# Designing a minibinder against a Pseudomonas ImpA N-terminal domain

The binder covered a largely helical surface on an ImpA N-terminal domain-containing protein from Pseudomonas, where nonpolar side chains lay among glutamates and glutamines. All structures here were computed, and every statement about binding came from a prediction of the interface, not from a measurement.

Target sequence: MSEVEGLITRLQQCADGFRLGHDVEAAMTMVQLIEAAQAVIDSAAPEQRQDWEALLGLMFECQQGQNWLALADYLQYECVELLRCVGIR

Starting minibinder, 89 residues: MKEIKAKSKEELAAALKELQKIVVSKEEDPNSYGARVYKEMNQRLIDFLLENDSEEIFERIARLAQDILESGSPSLIAALKIDAFLNEQ

A model of the two together, with the target as the first chain:
């Protein structure tokens, strides 16, 4: 299992935590996973880095608004999709 | 600044302000969305620190600051870390 695939699995599990109502614990895990994802994205093309920054902003707003289900969706779908695109290179 | 060395909450508050300058200086635009939200979250963290006499809270905030410094966190990730910390409290 590649480092990126392991990260993807953990992001999907984190999203499940938000959906189960474990938002405090899941948010702490999310921060660790986002930082790991940042390290992967730092080597990506400029367009992918821009997409990542925009995505982080949307996720921050979800966190501020306590919109945990939307946050879970961003983790499970948008974050994972971006990482898969970067990891193919 | 290489290390967070603070022995009082007033010293730690000053260190958080100095850390803010370091983190924001790495942004292309010091008034970007990420820089603005980080500054707001950092002020909330400082306010929380100064309102509490708990040695445990002091130590946890010092560790959070050290993590932001050592990881080289971008402004938006630093904001997410602070938000997760405050929500845990």
């Amino acid at each position: 299992m590649s480092e990126v695939e392991g990260l993807i699995t953990r992001l999907q599990q984190c999203a499940d935590g938000f959906r189960l109502g474990h938002d405090v614990e899941a948010a702490m895990t999310m921060v660790q996973l986002i930082e790991a994802a940042q390290a992967v994205i730092d080597s990506a093309a400029p367009e992918q880095r821009q997409d990542w920054e925009a995505l982080l902003g949307l996720m921050f707003e979800c966190q501020q608004g306590q919109n945990w289900l939307a946050l879970a969706d961003y983790l499970q779908y948008e974050c994972v999709e971006l990482l898969r695109c970067v990891g193919i290179r | 600044m290489k290390e967070i060395k603070a022995k009082s909450k007033e010293e730690l508050a000053a260190a958080l302000k100095e850390l803010q300058k370091i983190v924001v200086s790495k942004e292309e635009d010091p008034n970007s969305y990420g820089a603005r939200v980080y500054k707001e979250m950092n002020q909330r963290l400082i306010d929380f620190l100064l309102e509490n006499d708990s040695e445990e809270i002091f130590e946890r905030i010092a560790r959070l600051a050290q993590d932001i410094l050592e990881s080289g966190s971008p402004s938006l990730i630093a904001a997410l870390k602070i938000d997760a910390f405050l929500n845990e409290q």

Each mutant was made from the baseline, the best design up to that point, and compared with it. Mutations always refer to the binder.

## Helix 4 and its surroundings

The first mutant, N87S/E88F, altered the C-terminal end of helix 4, where N87 grazed target V24 and E88 packed against it. Predicted binding was essentially unchanged. S87 made no steady contact, while F88 lay against target V24, A27 and W68. The added aromatic contact brought no net benefit in this pairing, and the starting design remained the baseline.

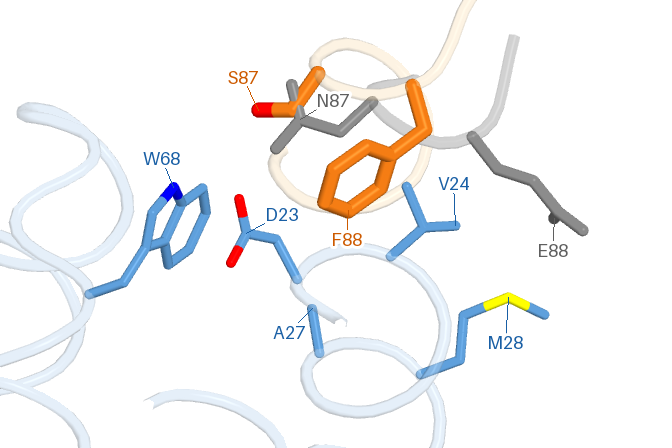
N87S/E88F near target V24, A27 and W68, with old side chains in gray, new ones in orange and target residues in blue. In every panel, a dashed line is a polar contact in that particular model; only those that persist from model to model count as bonds in the text.

S71A/L80A shortened two side chains: S71 in helix 3, which hydrogen-bonded to target E35, and L80 in helix 4, which packed on target F60. The calculation strongly disfavored this mutant, and it was dropped. No reliable binding arrangement emerged. Removing most of the leucine may have hollowed out the nonpolar interface, although the two mutations were not tested separately.

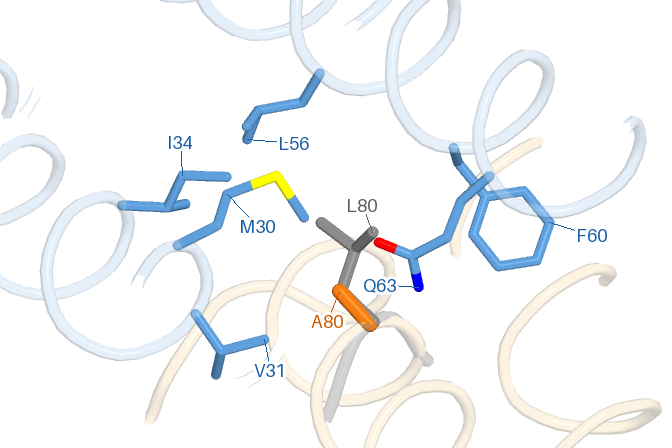
L80A, laid onto the earlier design's pose, with target M30, V31, I34, L56, F60 and Q63.

Y38F/E88A combined a change in helix 2, where Y38 had no steady target contact, with another replacement of E88 beside target V24. This mutant was expected to be a stronger binder and became the baseline. F38 still stayed clear of the target, A88 only brushed target V24 and M28, and binder S71 lost its hydrogen bond to target E35. These contacts did not explain the gain, and neither mutation could be credited alone.

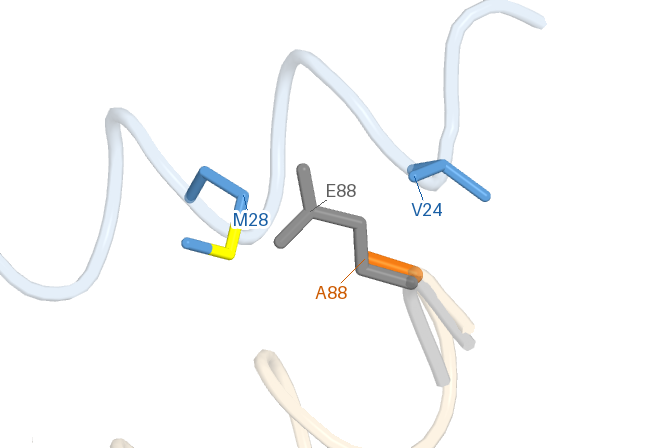
E88A beside target V24 and M28.

## The face around target L56 and F60

In L76F/F85M, both mutations fell in helix 4. L76 had packed against target L56 and F60, whereas F85 had made only glancing contact with target M28. Predicted binding was greatly reduced, so the baseline was kept. The mutant could not be placed on the target with confidence. Since L76 had the closer contact, a rigid ring that fitted poorly there was the likelier cause.

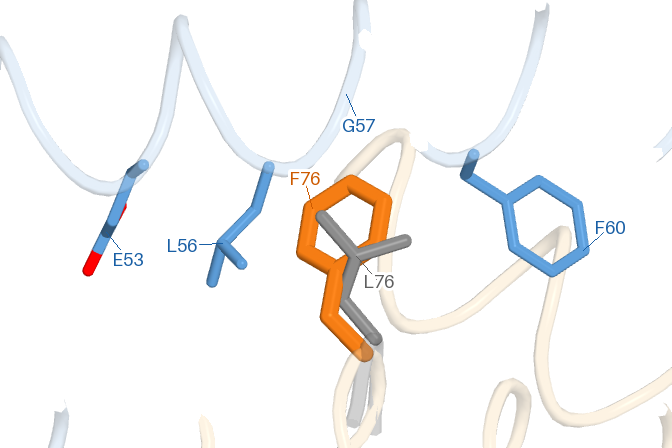
L76F with target E53, L56, G57 and F60.

L76N/L80V replaced the leucine on target L56 and F60 together with L80, which packed on F60 and hydrogen-bonded through its backbone to target Q63. The pair was expected to reduce affinity and was not retained. N76 formed a hydrogen bond to target E53, and V80 touched target I34 and Q63, but neither packed on F60. A polar contact was probably poor compensation for leaving that aromatic ring less covered.

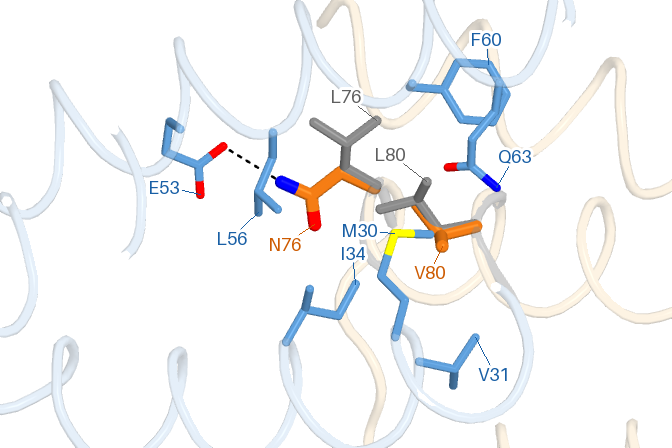
L76N/L80V among target M30, V31, I34, E53, L56, F60 and Q63.

The single mutation R44L removed a helix 2 arginine that hydrogen-bonded to target Q64. It left predicted binding about the same, and the baseline stood. L44 had no steady contact with the target, suggesting that the hydrogen bond had contributed little. Exposed polar groups can often bond to water about as well as to each other.

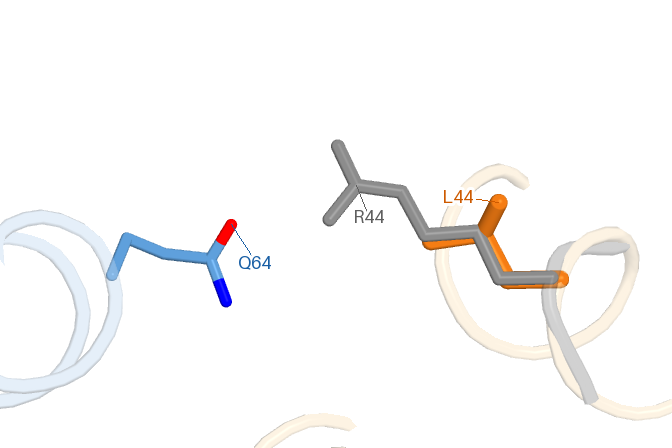
R44L beside target Q64.

L80F placed an aromatic ring at the position that touched target F60 and Q63. The calculation favored it, and it was carried forward. F80 packed against target M30, I34, L56, M59, F60 and Q63, reaching both helices of the binding surface. Binder Y33 also came to rest on target G57, while binder S73 lost its hydrogen bond to target E35. The larger side chain probably filled nonpolar space that leucine had left open.

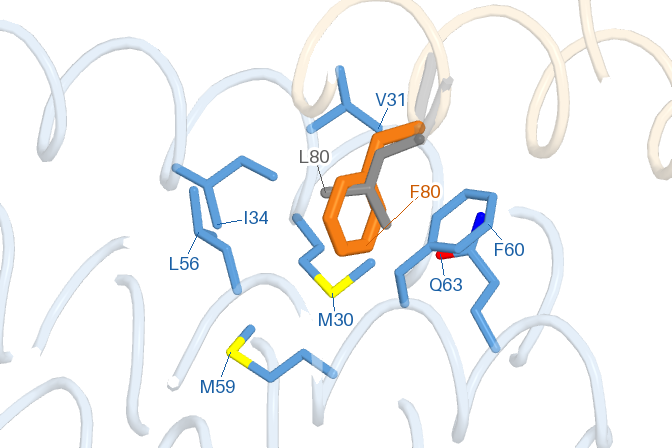
L80F among target M30, V31, I34, L56, M59, F60 and Q63.

S71K/F80M exchanged that broadly packed phenylalanine along with S71, by then only in slight contact with target E35. Predicted binding improved, making this mutant the baseline. M80 packed on target L56, M59, F60 and Q63 and restored the backbone hydrogen bond to Q63. K71 lay against target E35 without forming a salt bridge, binder S73 regained its bond to E35, and binder I77 again touched target L56. Flexible methionine may have filled the site while letting its neighbors settle, though this mutant could not separate its effect from that of the lysine.

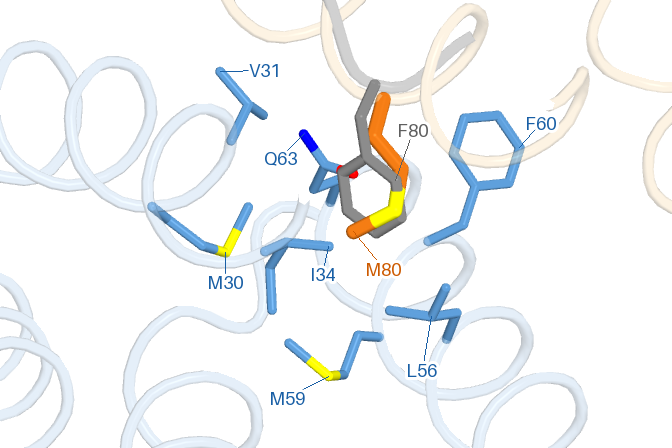
F80M among target M30, V31, I34, L56, M59, F60 and Q63.

## The polar borders and the middle of helix 4

D67T/K71H changed two helix 3 residues facing target E35. D67 had held a like charge close to it, and K71 had packed against it. The calculation showed no clear preference, and neither mutation was adopted. T67 made no steady contact, while H71 both packed on E35 and hydrogen-bonded to it. Removing a repulsion and adding a bond might seem useful, but water may have damped both effects at this border.

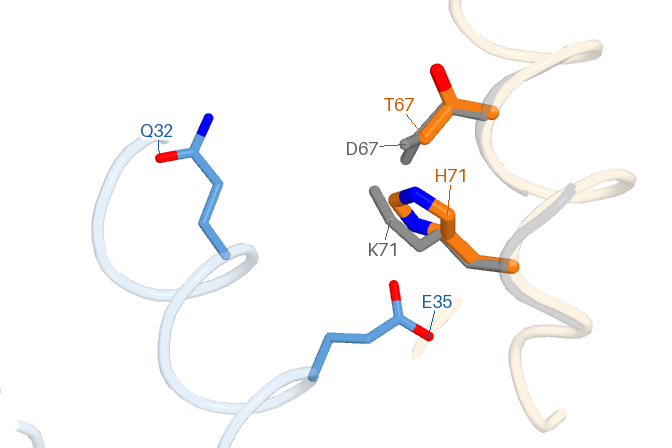
D67T/K71H near target Q32 and E35.

A79F enlarged a helix 4 alanine that sat against target F60. The result was expected to be a much weaker binder and was discarded. F79 touched target F60 and Q64, but binder M41 lost its packing on F60 and binder Y33 lost its hydrogen bond to target E61. The ring apparently crowded helix 2 away from its contacts. Thus the same residue that had been favored over leucine at position 80 seemed to have no room one position earlier.

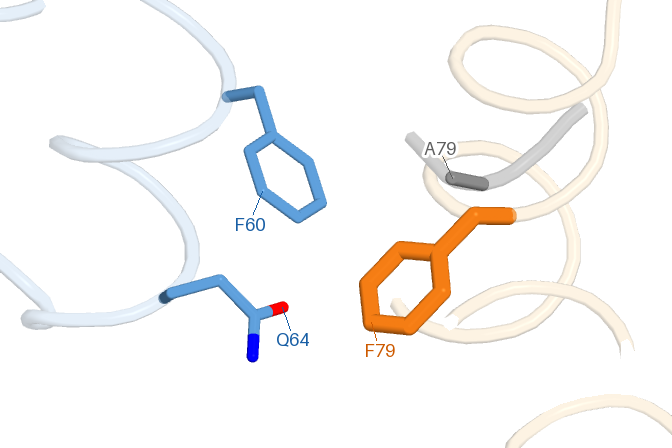
A79F beside target F60 and Q64.

D83L/F85Y altered D83, which hydrogen-bonded to target Q63 and Q64 and packed on Q63, and F85, which grazed target M28. Expected affinity hardly moved, leaving the baseline in place. L83 packed on target F60, Q63 and Q64, and Y85 still only skimmed M28. Meanwhile, binder M80 lost its packing on target L56 and Q63. The new nonpolar contacts may have roughly balanced what was given up.

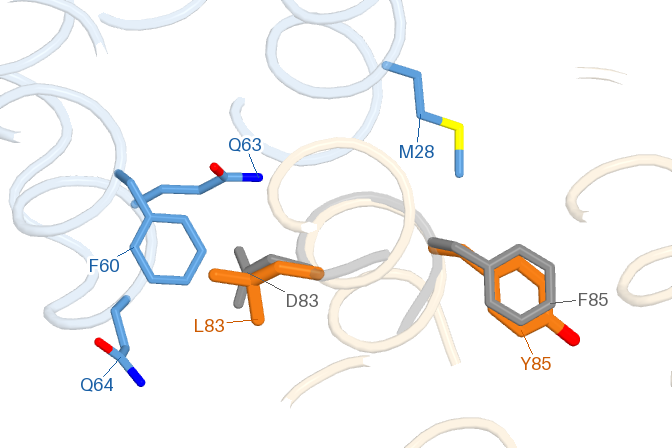
D83L/F85Y with target M28, F60, Q63 and Q64.

L76R/A88L replaced the leucine on target L56 and F60 and the alanine that lightly touched target V24. The pair was expected to reduce affinity sharply and was rejected. R76 hydrogen-bonded to the backbone of target E53 and packed on target L56 and G57, but not on F60. L88 packed on V24, and binder M80 shifted from target L56 toward M30. A charged side chain in a nonpolar site was the likely problem. Every mutant lacking L76 had been disfavored, although each also carried a second mutation.

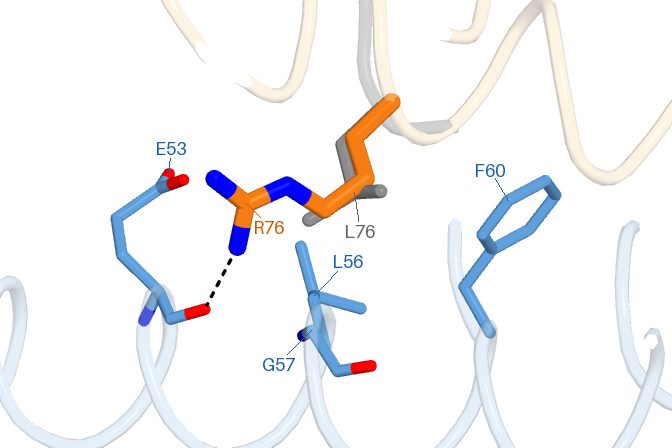
L76R with target E53, L56, G57 and F60.

M80Y replaced the methionine that packed on target L56, M59, F60 and Q63 and bonded to Q63 through its backbone. Predicted binding was reduced, so methionine stayed. Y80 extended its packing to target M30, V31 and I34 and hydrogen-bonded to the backbone of target L56 and F60. However, binder I77 lost contact with target Q38 and L56, and binder A84 with target A27. The rigid ring and its hydroxyl may have exceeded what the site could comfortably hold, so that this residue gained contacts at the expense of the rest of the helix.

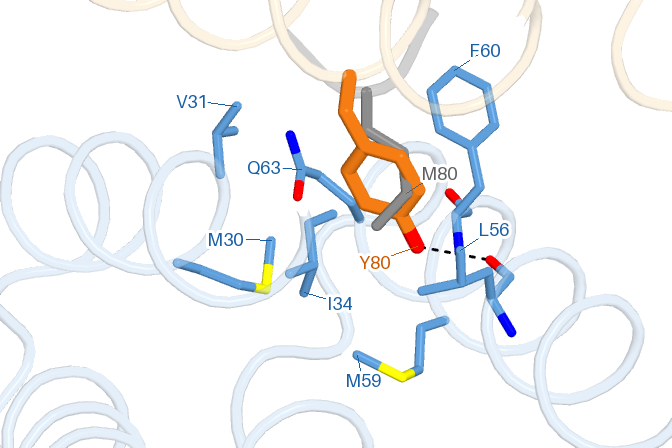
M80Y among target M30, V31, I34, L56, M59, F60 and Q63.

## The edges at target M28 and E35

F85L removed the aromatic ring that brushed target M28. The calculation was indifferent to this mutation, and F85 was kept. L85 made no steady target contact, so the ring had probably added little. This tolerance also pointed toward L76F as the source of the large predicted loss in L76F/F85M.

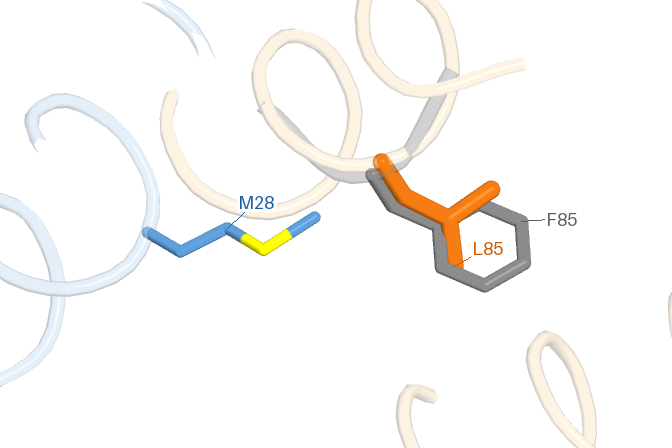
F85L near target M28.

I22L/K71S paired a change in helix 1, where I22 had no steady target contact, with a return to serine at the position that packed on target E35. Predicted binding stayed level, and the baseline did not change. L22 remained away from the interface, and S71 made only marginal contact with E35. Because the lysine appeared dispensable, methionine was the more plausible source of the gain in S71K/F80M.

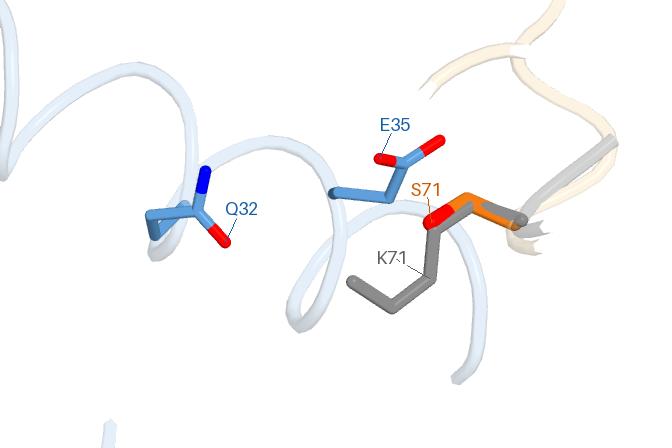
K71S near target Q32 and E35.

K71N/F85K again varied the lysine against target E35 and the phenylalanine grazing target M28. The mutant was expected to bind about as well as the baseline and did not replace it. N71 packed on E35, while K85 only skirted M28. Both positions seemed exposed enough to accept either charged or neutral side chains.

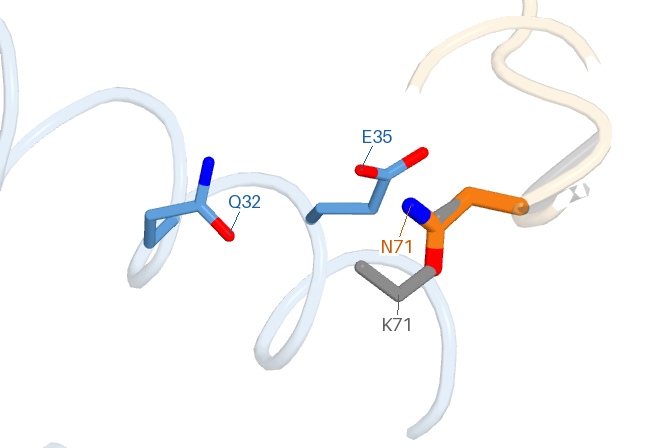
K71N near target Q32 and E35.

## The interface as a whole

The best design was the baseline established by S71K/F80M, which differed from the start by Y38F/S71K/L80M/E88A. Its interface was modelled with confidence, and it was expected to be a much stronger binder than the starting design.

Final sequence: MKEIKAKSKEELAAALKELQKIVVSKEEDPNSYGARVFKEMNQRLIDFLLENDSEEIFERIARLAQDILEKGSPSLIAAMKIDAFLNAQ

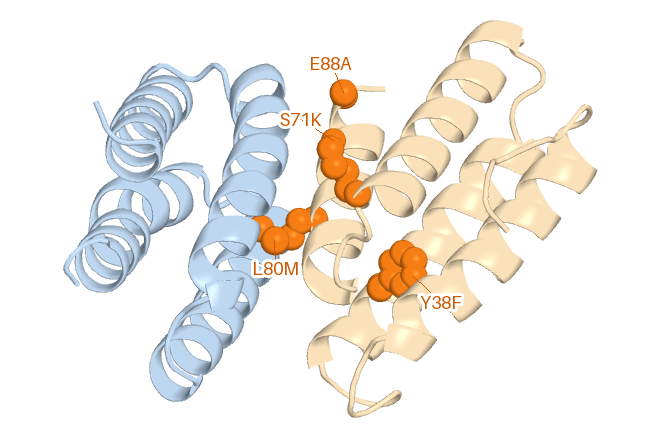
The final complex, with the target in pale blue, the binder in pale orange and side chains that differ from the start as orange spheres.

The predictions favored a closely fitted nonpolar surface around target F60, L56 and M59, supplied mainly by binder helix 4. Position 76 did best with leucine, and position 79 with small alanine. Position 80 called for a large nonpolar side chain, with phenylalanine preferred over leucine and methionine present in the best design. Binder V37 and M41 completed the packing on F60. Binder I77 on target I34, the salt bridge from binder K81 to target E35, and the hydrogen bond from binder Y33 to target E61 also featured in the final model, but these binder residues were never varied.

Binder positions 44, 67, 71, 83 and 85 tolerated quite different chemistry with little predicted effect, and added bulk at 88 showed no benefit. The changes to avoid, by these predictions, were a bulky ring at 79, tyrosine at 80 and, judging from paired mutations, short side chains at 80 or aromatic, polar or charged ones at 76. Extra contacts were no advantage to the modelled interface when they came at the cost of the fit around target L56 and F60.